User: What surface does this minibinder cover on its target, a bacterial GrpB family protein?

Target: MVEVVSYDAEWPAAFAREVARIAPAFGEGLVAIHHIGSTSVPGLAAKPILDMLPEVTDIAVADAAAERLEVLGYEGLGAYGIPGRRYFRRTVAGRRTHHMHAFATGSDGLKRHLALRDYLRAHPDEAAAYGALKLRLASEVPDMEAFMDGKDAFVTALEARALAWLG

Starting binder: QIDDLDDEYDWLDYRIEEAKKELDKLEKRAKAKKKTGDGDDDDDEAVVAQKKRLQRLYIRHDQNITF

Predicted starting complex, target first:
């Protein structure tokens, strides 16, 4: 069964604590670490996995940080098929707890992730509708493939609206 | 271990790894046939189709990490 939970008001504090842990790994080339994904949107039901976006001056900053991030428990997977991305993931006691997507300032990936976050923060009715869809799918579908298939069209349309809204 | 993966990101990672293995098999088969002169357009099309499937999984991964 897919786990989707109500928004947890502790998620921003958990994000801030993790930022304090990982920011030193990037050094001077770190511009900011953004809270992204569903846990960054108040009121949005989400899987309890914190998504983070380290914004760097050059993507090579993320490559240079990889060994230090590994010491902190992050497995690095390179671009993982998305040009200009460096993807890292953290698993604790067999459960995924954090995802990290590093992008350079000015990249399309940075724009897309922030646009989607900011759009949903500004449109709580759409955030609630998406949360309700996820909860319904998690309770009704037989497996993960059906869950992902059930939300693909909604997520694609949502991303398109967010990008159009941002301009 | 698949049974330990309860969320869409872990399952999607599994799907991605399976798709990567299939692409590797198709590429090796197409390369071997070109060395012997037996390769054809169907081998190349299968590689292209699998690359597209894998790219869709990566895009899905990127989108689902945000939401």
């Amino acid at each position: 069964m897919v786990e989707v939970v109500s928004y947890d008001a502790e998620w921003p504090a958990a994000f801030a604590r993790e930022v304090a842990r990982i920011a030193p790994a990037f050094g001077e080339g770190l511009v900011a670490i953004h809270h992204i994904g569903s846990t960054s949107v108040p009121g949005l039901a989400a899987k309890p996995i914190l998504d983070m976006l380290p914004e760097v001056t050059d993507i090579a900053v993320a490559d240079a940080a990889a060994e230090r991030l590994e010491v902190l428990g992050y497995e690095g997977l390179g671009a993982y098929g998305i040009p200009g991305r460096r993807y890292f993931r953290r698993t604790v006691a067999g459960r995924r707890t954090h995802h990290m997507h590093a992008f350079a300032t000015g990249s399309d990936g940075l724009k897309r992730h922030l646009a989607l976050r900011d759009y949903l923060r500004a449109h709580p009715d759409e955030a609630a509708a998406y949360g309700a869809l996820k909860l319904r799918l998690a309770s009704e579908v037989p497996d993960m493939e059906a869950f992902m298939d059930g939300k693909d069209a909604f997520v694609t349309a949502l991303e398109a609206r967010a990008l159009a809204w941002l301009g | 271990q698949i049974d330990d993966l309860d969320d869409e990101y872990d399952w999607l990672d599994y799907r991605i790894e399976e798709a990567k293995k299939e692409l590797d098999k198709l590429e090796k088969r197409a390369k071997a046939k070109k060395k012997t002169g037996d390769g054809d357009d169907d081998d190349d099309e299968a590689v292209v189709a699998q690359k597209k499937r894998l790219q869709r999984l990566y895009i899905r991964h990127d989108q689902n990490i945000t939401f």

Expert: Its two helices cover parts of the target's helices, strands and loops, where charged residues mix with hydrophobic patches. All structures and outcomes here come from prediction, with no measurement of binding.

User: The first round changes binder phenylalanine 67 to tryptophan. What happens?

Expert: Phe67 ends the chain, lying against target residues including Val41, Leu116 and Leu120. The calculation strongly favors the mutation, which enters the parent sequence. Trp67 keeps those neighbors, reaches the target's Arg117 and hydrogen bonds to its His113. The larger ring probably fills the site better while offering a donor that phenylalanine lacks.

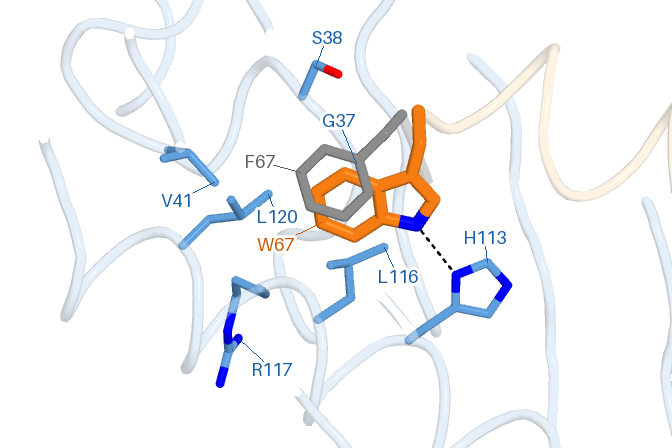
Phenylalanine 67 to tryptophan near target His113, Leu116 and Arg117, with the old side chain gray, the new one orange and target residues blue. Throughout, dashed lines are the polar contacts of just the one model drawn; a bond that most other predictions lack is treated as absent in the text.

User: What about aspartate 13 to glycine?

Expert: Binder Asp13 hydrogen bonds to target Tyr80 and forms a salt bridge with target Arg89. Glycine is predicted to diminish binding. It only grazes Tyr80, so the lost polar contacts are a likely cause.

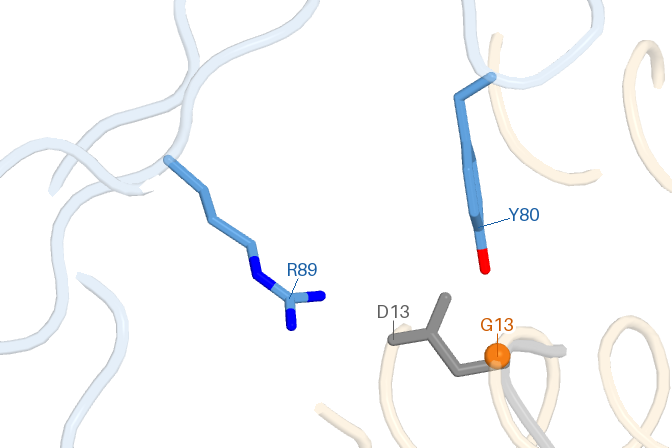
Aspartate 13 to glycine, beside target Tyr80 and Arg89.

User: And threonine 66 to glycine?

Expert: Binder Thr66 rests against the target's Ile36, Asp51 and His113. This variant is inferior by the score. A backbone hydrogen bond to target Ser38 survives, but the packing disappears, suggesting that the side chain helps seat the end of the second helix.

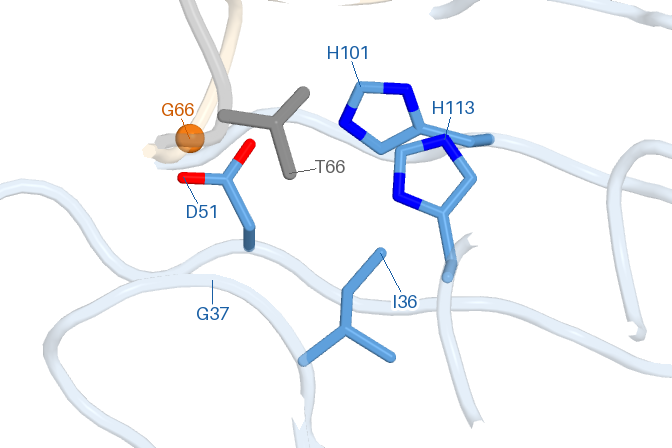
Threonine 66 to glycine, among target Ile36, Asp51 and His113.

User: How does asparagine 64 to leucine fare?

Expert: Binder Asn64 touches the target's Met148 and Lys151 and hydrogen bonds to its Lys47 and Asp152. The score hardly moves, so asparagine stays. Leucine loses those bonds but keeps the packing and bonds to Lys151 through its backbone, perhaps an even trade.

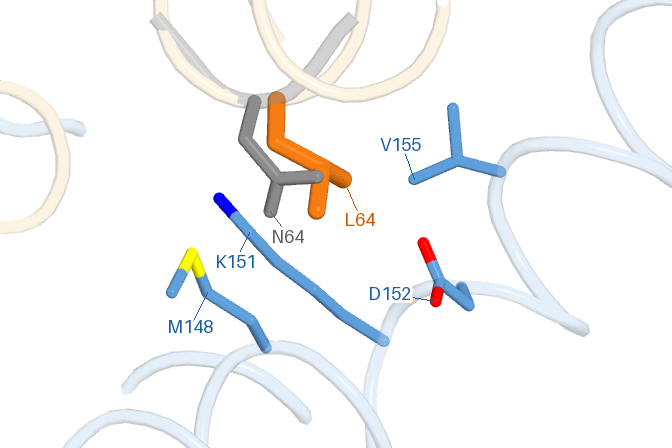
Asparagine 64 to leucine, near target Met148, Lys151 and Asp152.

User: What does aspartate 6 to threonine do?

Expert: Asp6, in the binder's opening loop, only brushes the target's Met1, Val2 and Met144. Predicted binding is essentially unchanged, and the mutation is dropped. Threonine sits just as loosely, which may explain why.

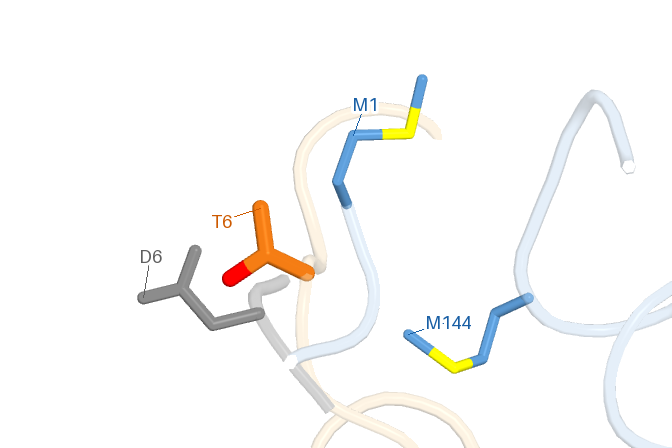
Aspartate 6 to threonine, near target Met1 and Met144.

User: And leucine 12 to valine?

Expert: Leu12, in the binder's first helix, leans on target Met148. Valine is disfavored by the calculation. It still meets Met148, but binder Glu8 loses contact with the target's Phe147, Met148 and Lys151. The shorter, beta-branched side chain may alter how the helix sits.

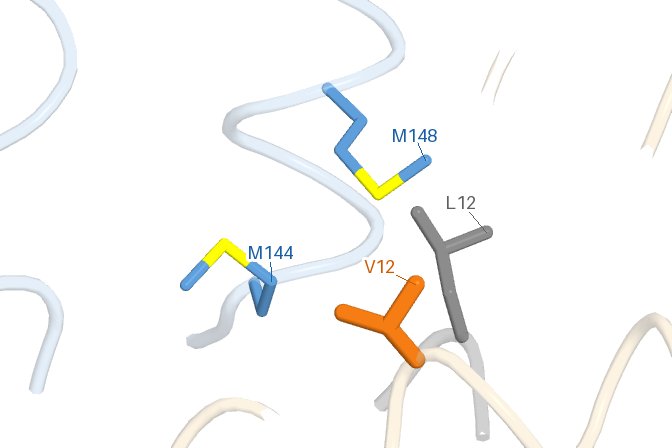
Leucine 12 to valine, beside target Met144 and Met148.

User: What about aspartate 6 to glycine?

Expert: Binder Asp6 still has only its glancing contacts. The calculation has no real preference, so aspartate remains. Glycine makes a backbone hydrogen bond with target Met1, apparently of little value at this edge.

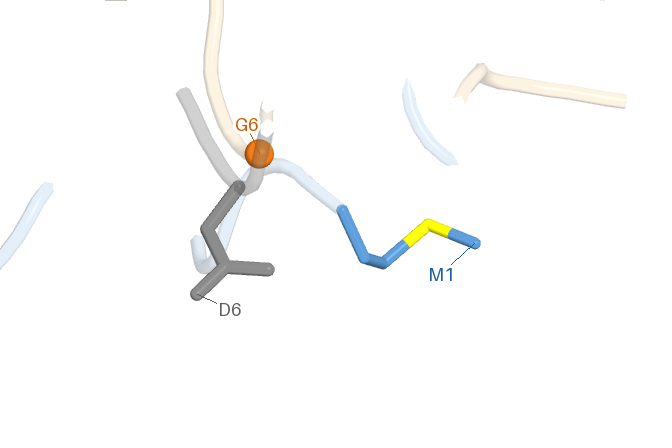
Aspartate 6 to glycine, next to target Met1.

User: What comes of aspartate 62 to glutamate?

Expert: Binder Asp62 touches the target's Ile82, pairs with its Arg85 and hydrogen bonds to its His113. The mutation is predicted to boost binding and joins the parent sequence. Glu62 pairs with target Arg112 instead and adds packing against His113. Its extra methylene probably lets the charge sit more comfortably in this basic patch.

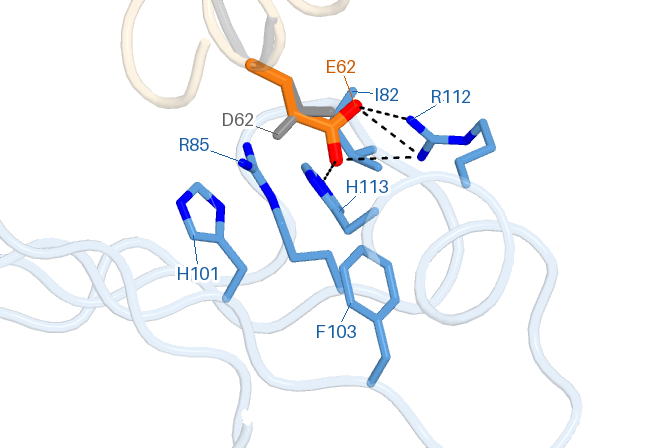
Aspartate 62 to glutamate, among target Ile82, Arg85, Arg112 and His113.

User: And aspartate 13 to alanine?

Expert: Binder Asp13 still engages the target's Tyr80 and Arg89. By the score, alanine is inferior. It loses the same bonds as glycine despite suiting a helix well, which points to the missing carboxylate more than to backbone flexibility.

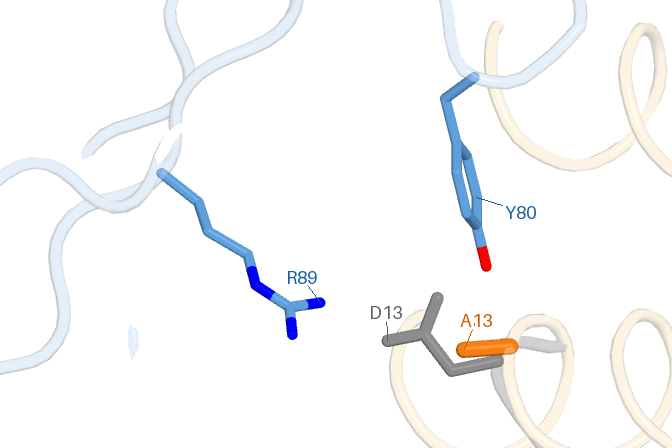
Aspartate 13 to alanine, beside target Tyr80 and Arg89.

User: What if a round combines tyrosine 9 to aspartate, tryptophan 11 to arginine, aspartate 13 to tryptophan and glutamine 63 to asparagine?

Expert: Binder Tyr9 contacts target Ile49 and Arg96, while binder Trp11 covers target Met144, Glu145 and Met148. Asp13 has its usual partners, and binder Gln63 meets target Val155 and Thr156. The set is heavily disfavored by the calculation. The binder shifts: its Arg11 pairs with target Asp143 and Glu145 but leaves the methionines, Asp9 scarcely reaches the target, and Trp13 cannot form the Arg89 salt bridge. Asn63 keeps only Val155. No single mutation can be blamed.

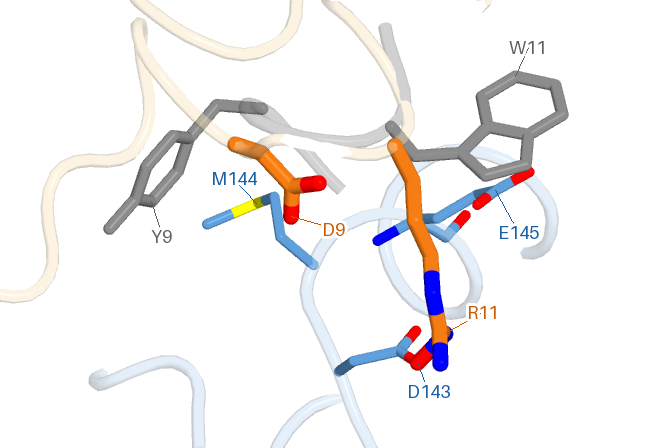
Tryptophan 11 to arginine and tyrosine 9 to aspartate near target Asp143, Met144 and Glu145, with the old binder overlaid on the new pose.

User: How about tryptophan 11 to tyrosine?

Expert: Binder Trp11 lies across the target's Met144, Glu145 and Met148. The two versions score about level, leaving the parent sequence unchanged. Tyrosine preserves that packing and hydrogen bonds to Glu145, so either ring seems adequate.

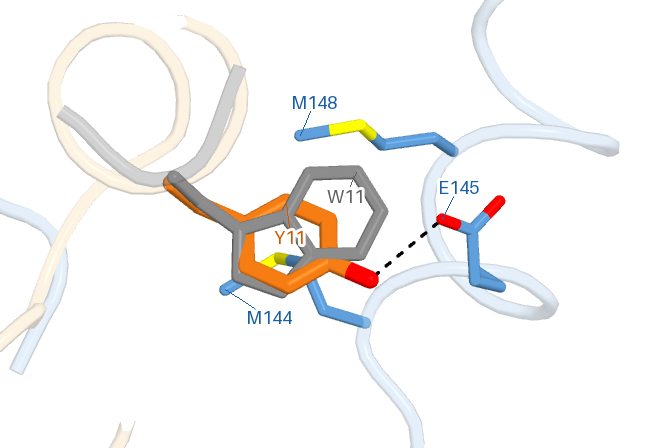
Tryptophan 11 to tyrosine, against target Met144, Glu145 and Met148.

User: And tryptophan 67 to glutamine?

Expert: Binder Trp67 nestles against the target's Leu116, Arg117 and Leu120. Glutamine is predicted to diminish binding sharply. The resulting placement is too uncertain to describe contacts, but a flexible, polar side chain plausibly cannot replace the large ring.

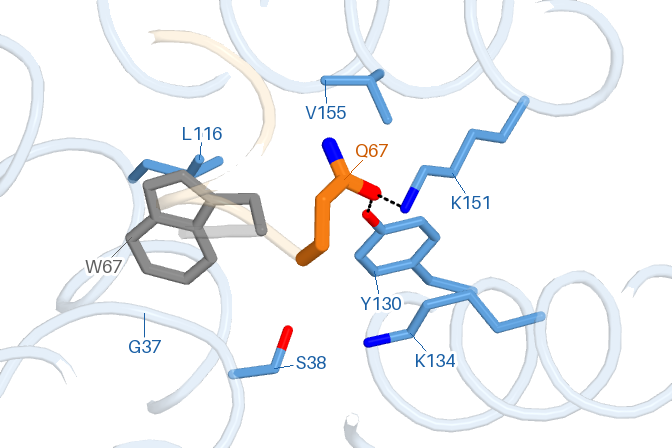
Tryptophan 67 to glutamine, with target Ser38, Leu116 and Tyr130.

User: What does glutamine 63 to arginine do?

Expert: Binder Gln63 touches target Val155 and hydrogen bonds to target Thr156. The calculation is indifferent, and glutamine stays. Arginine keeps those contacts and adds salt bridges to the target's Asp152 and Glu159, while binder Asn64 loses its bond to Asp152, possibly offsetting the gain.

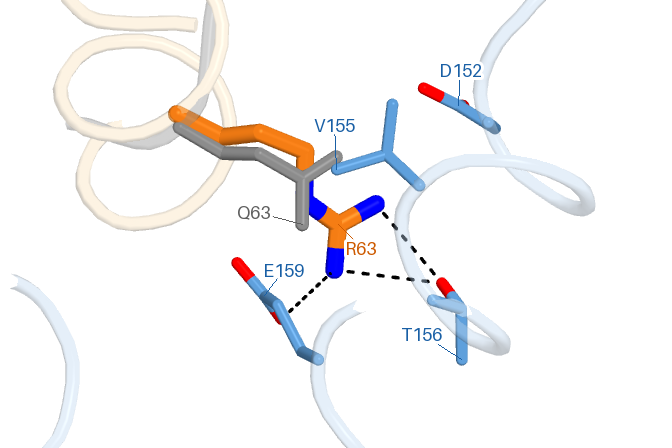
Glutamine 63 to arginine, near target Asp152, Val155, Thr156 and Glu159.

User: And isoleucine 2 to leucine?

Expert: Binder Ile2 has no lasting contact with the target. Predicted binding stays about the same, so the mutation is not kept. Leucine finds no partner either, which likely explains the tie.

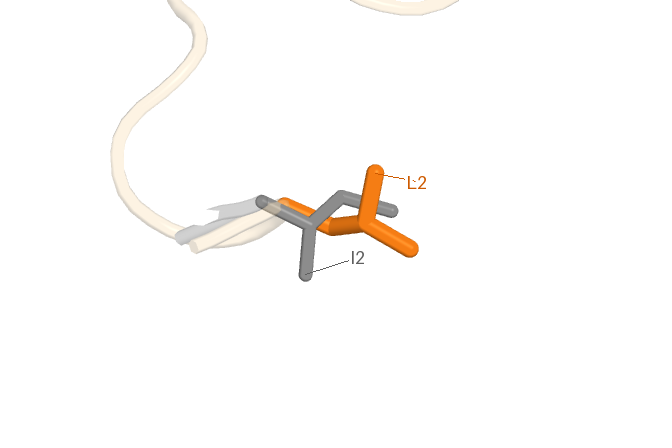
Isoleucine 2 to leucine, with no target residue near enough to draw.

User: What about aspartate 10 to valine, isoleucine 16 to glutamate, histidine 61 to tyrosine and glutamine 63 to asparagine together?

Expert: Binder Asp10 skims target Arg96, binder Ile16 and His61 both touch target Tyr80, and Gln63 sits as before. The combination is inferior by the score. The binder moves, with its Val10 barely engaged and its Glu16 out of steady contact, although Tyr61 reaches target Met148 and Asn63 bonds to target Glu159. Losing isoleucine's packing may contribute, but this round cannot separate the causes.

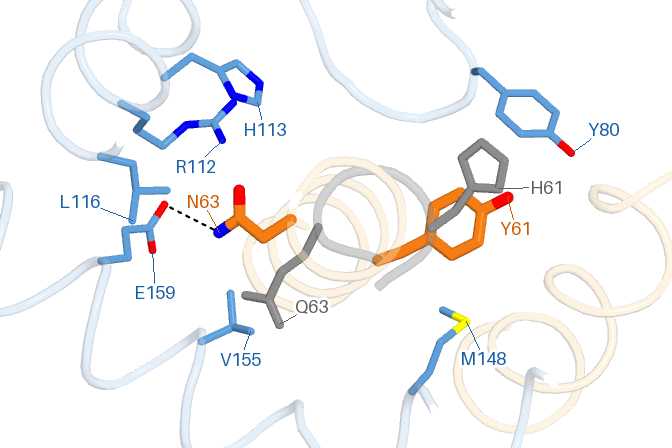
Glutamine 63 to asparagine and histidine 61 to tyrosine, with target Tyr80, Met148, Val155 and Glu159.

User: And leucine 5 to phenylalanine, tyrosine 9 to glutamate, tryptophan 11 to tyrosine and glutamine 63 to arginine together?

Expert: Binder Leu5 has no stable partner, and Tyr9 touches target Ile49 and Arg96. Trp11 covers the target's methionine patch, and Gln63 meets its Val155 and Thr156. This set is favored by the calculation and becomes the parent sequence. Glu9 forms salt bridges with the target's Arg89 and Arg96 and hydrogen bonds to its Tyr87 and His99. Tyr11 bonds to target Glu145, Arg63 pairs with target Glu159, and Phe5 grazes target Met144. Better charge matching is a plausible reason, but the mutations at 11 and 63 are neutral alone and those at 5 and 9 are never isolated, so the credit belongs to the set.

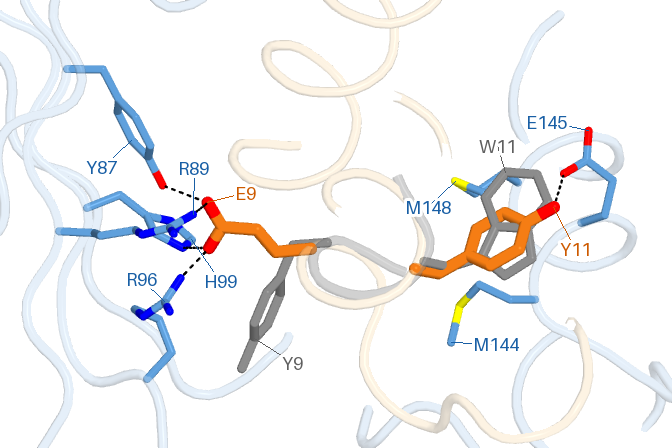
Tyrosine 9 to glutamate and tryptophan 11 to tyrosine, with target Tyr87, Arg89, Arg96, His99 and Glu145.

User: Which design is best overall?

Expert: That latest parent sequence, which is far superior to the start by the score and has a confidently predicted interface: QIDDFDDEEDYLDYRIEEAKKELDKLEKRAKAKKKTGDGDDDDDEAVVAQKKRLQRLYIRHERNITW

It carries Phe5, Glu9, Tyr11, Glu62, Arg63 and Trp67.

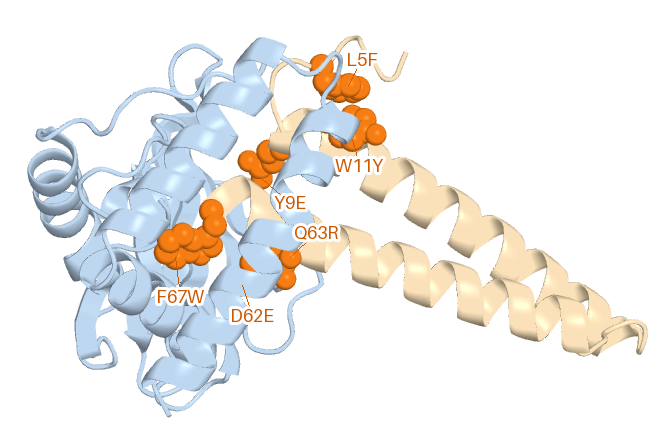
The whole final complex, with the target pale blue, the binder pale orange and side chains that differ from the start as orange spheres.

User: What does this target want from a binder?

Expert: The predictions favor, above all, tryptophan at binder position 67, against target Leu116 and Leu120. They also favor acids facing the target's arginines: Glu62 near Arg112, Asp13 near Arg89 and, within a combination, Glu9 near Arg89 and Arg96. For packing, they prefer binder Leu12 and Thr66, and accept tryptophan or tyrosine at 11.

They disfavor glutamine at 67 and trimming the side chains at 12, 13 or 66, and both combinations that shift the binder score worse. The single mutations at 2, 6, 63 and 64 make little difference, even when they add salt bridges.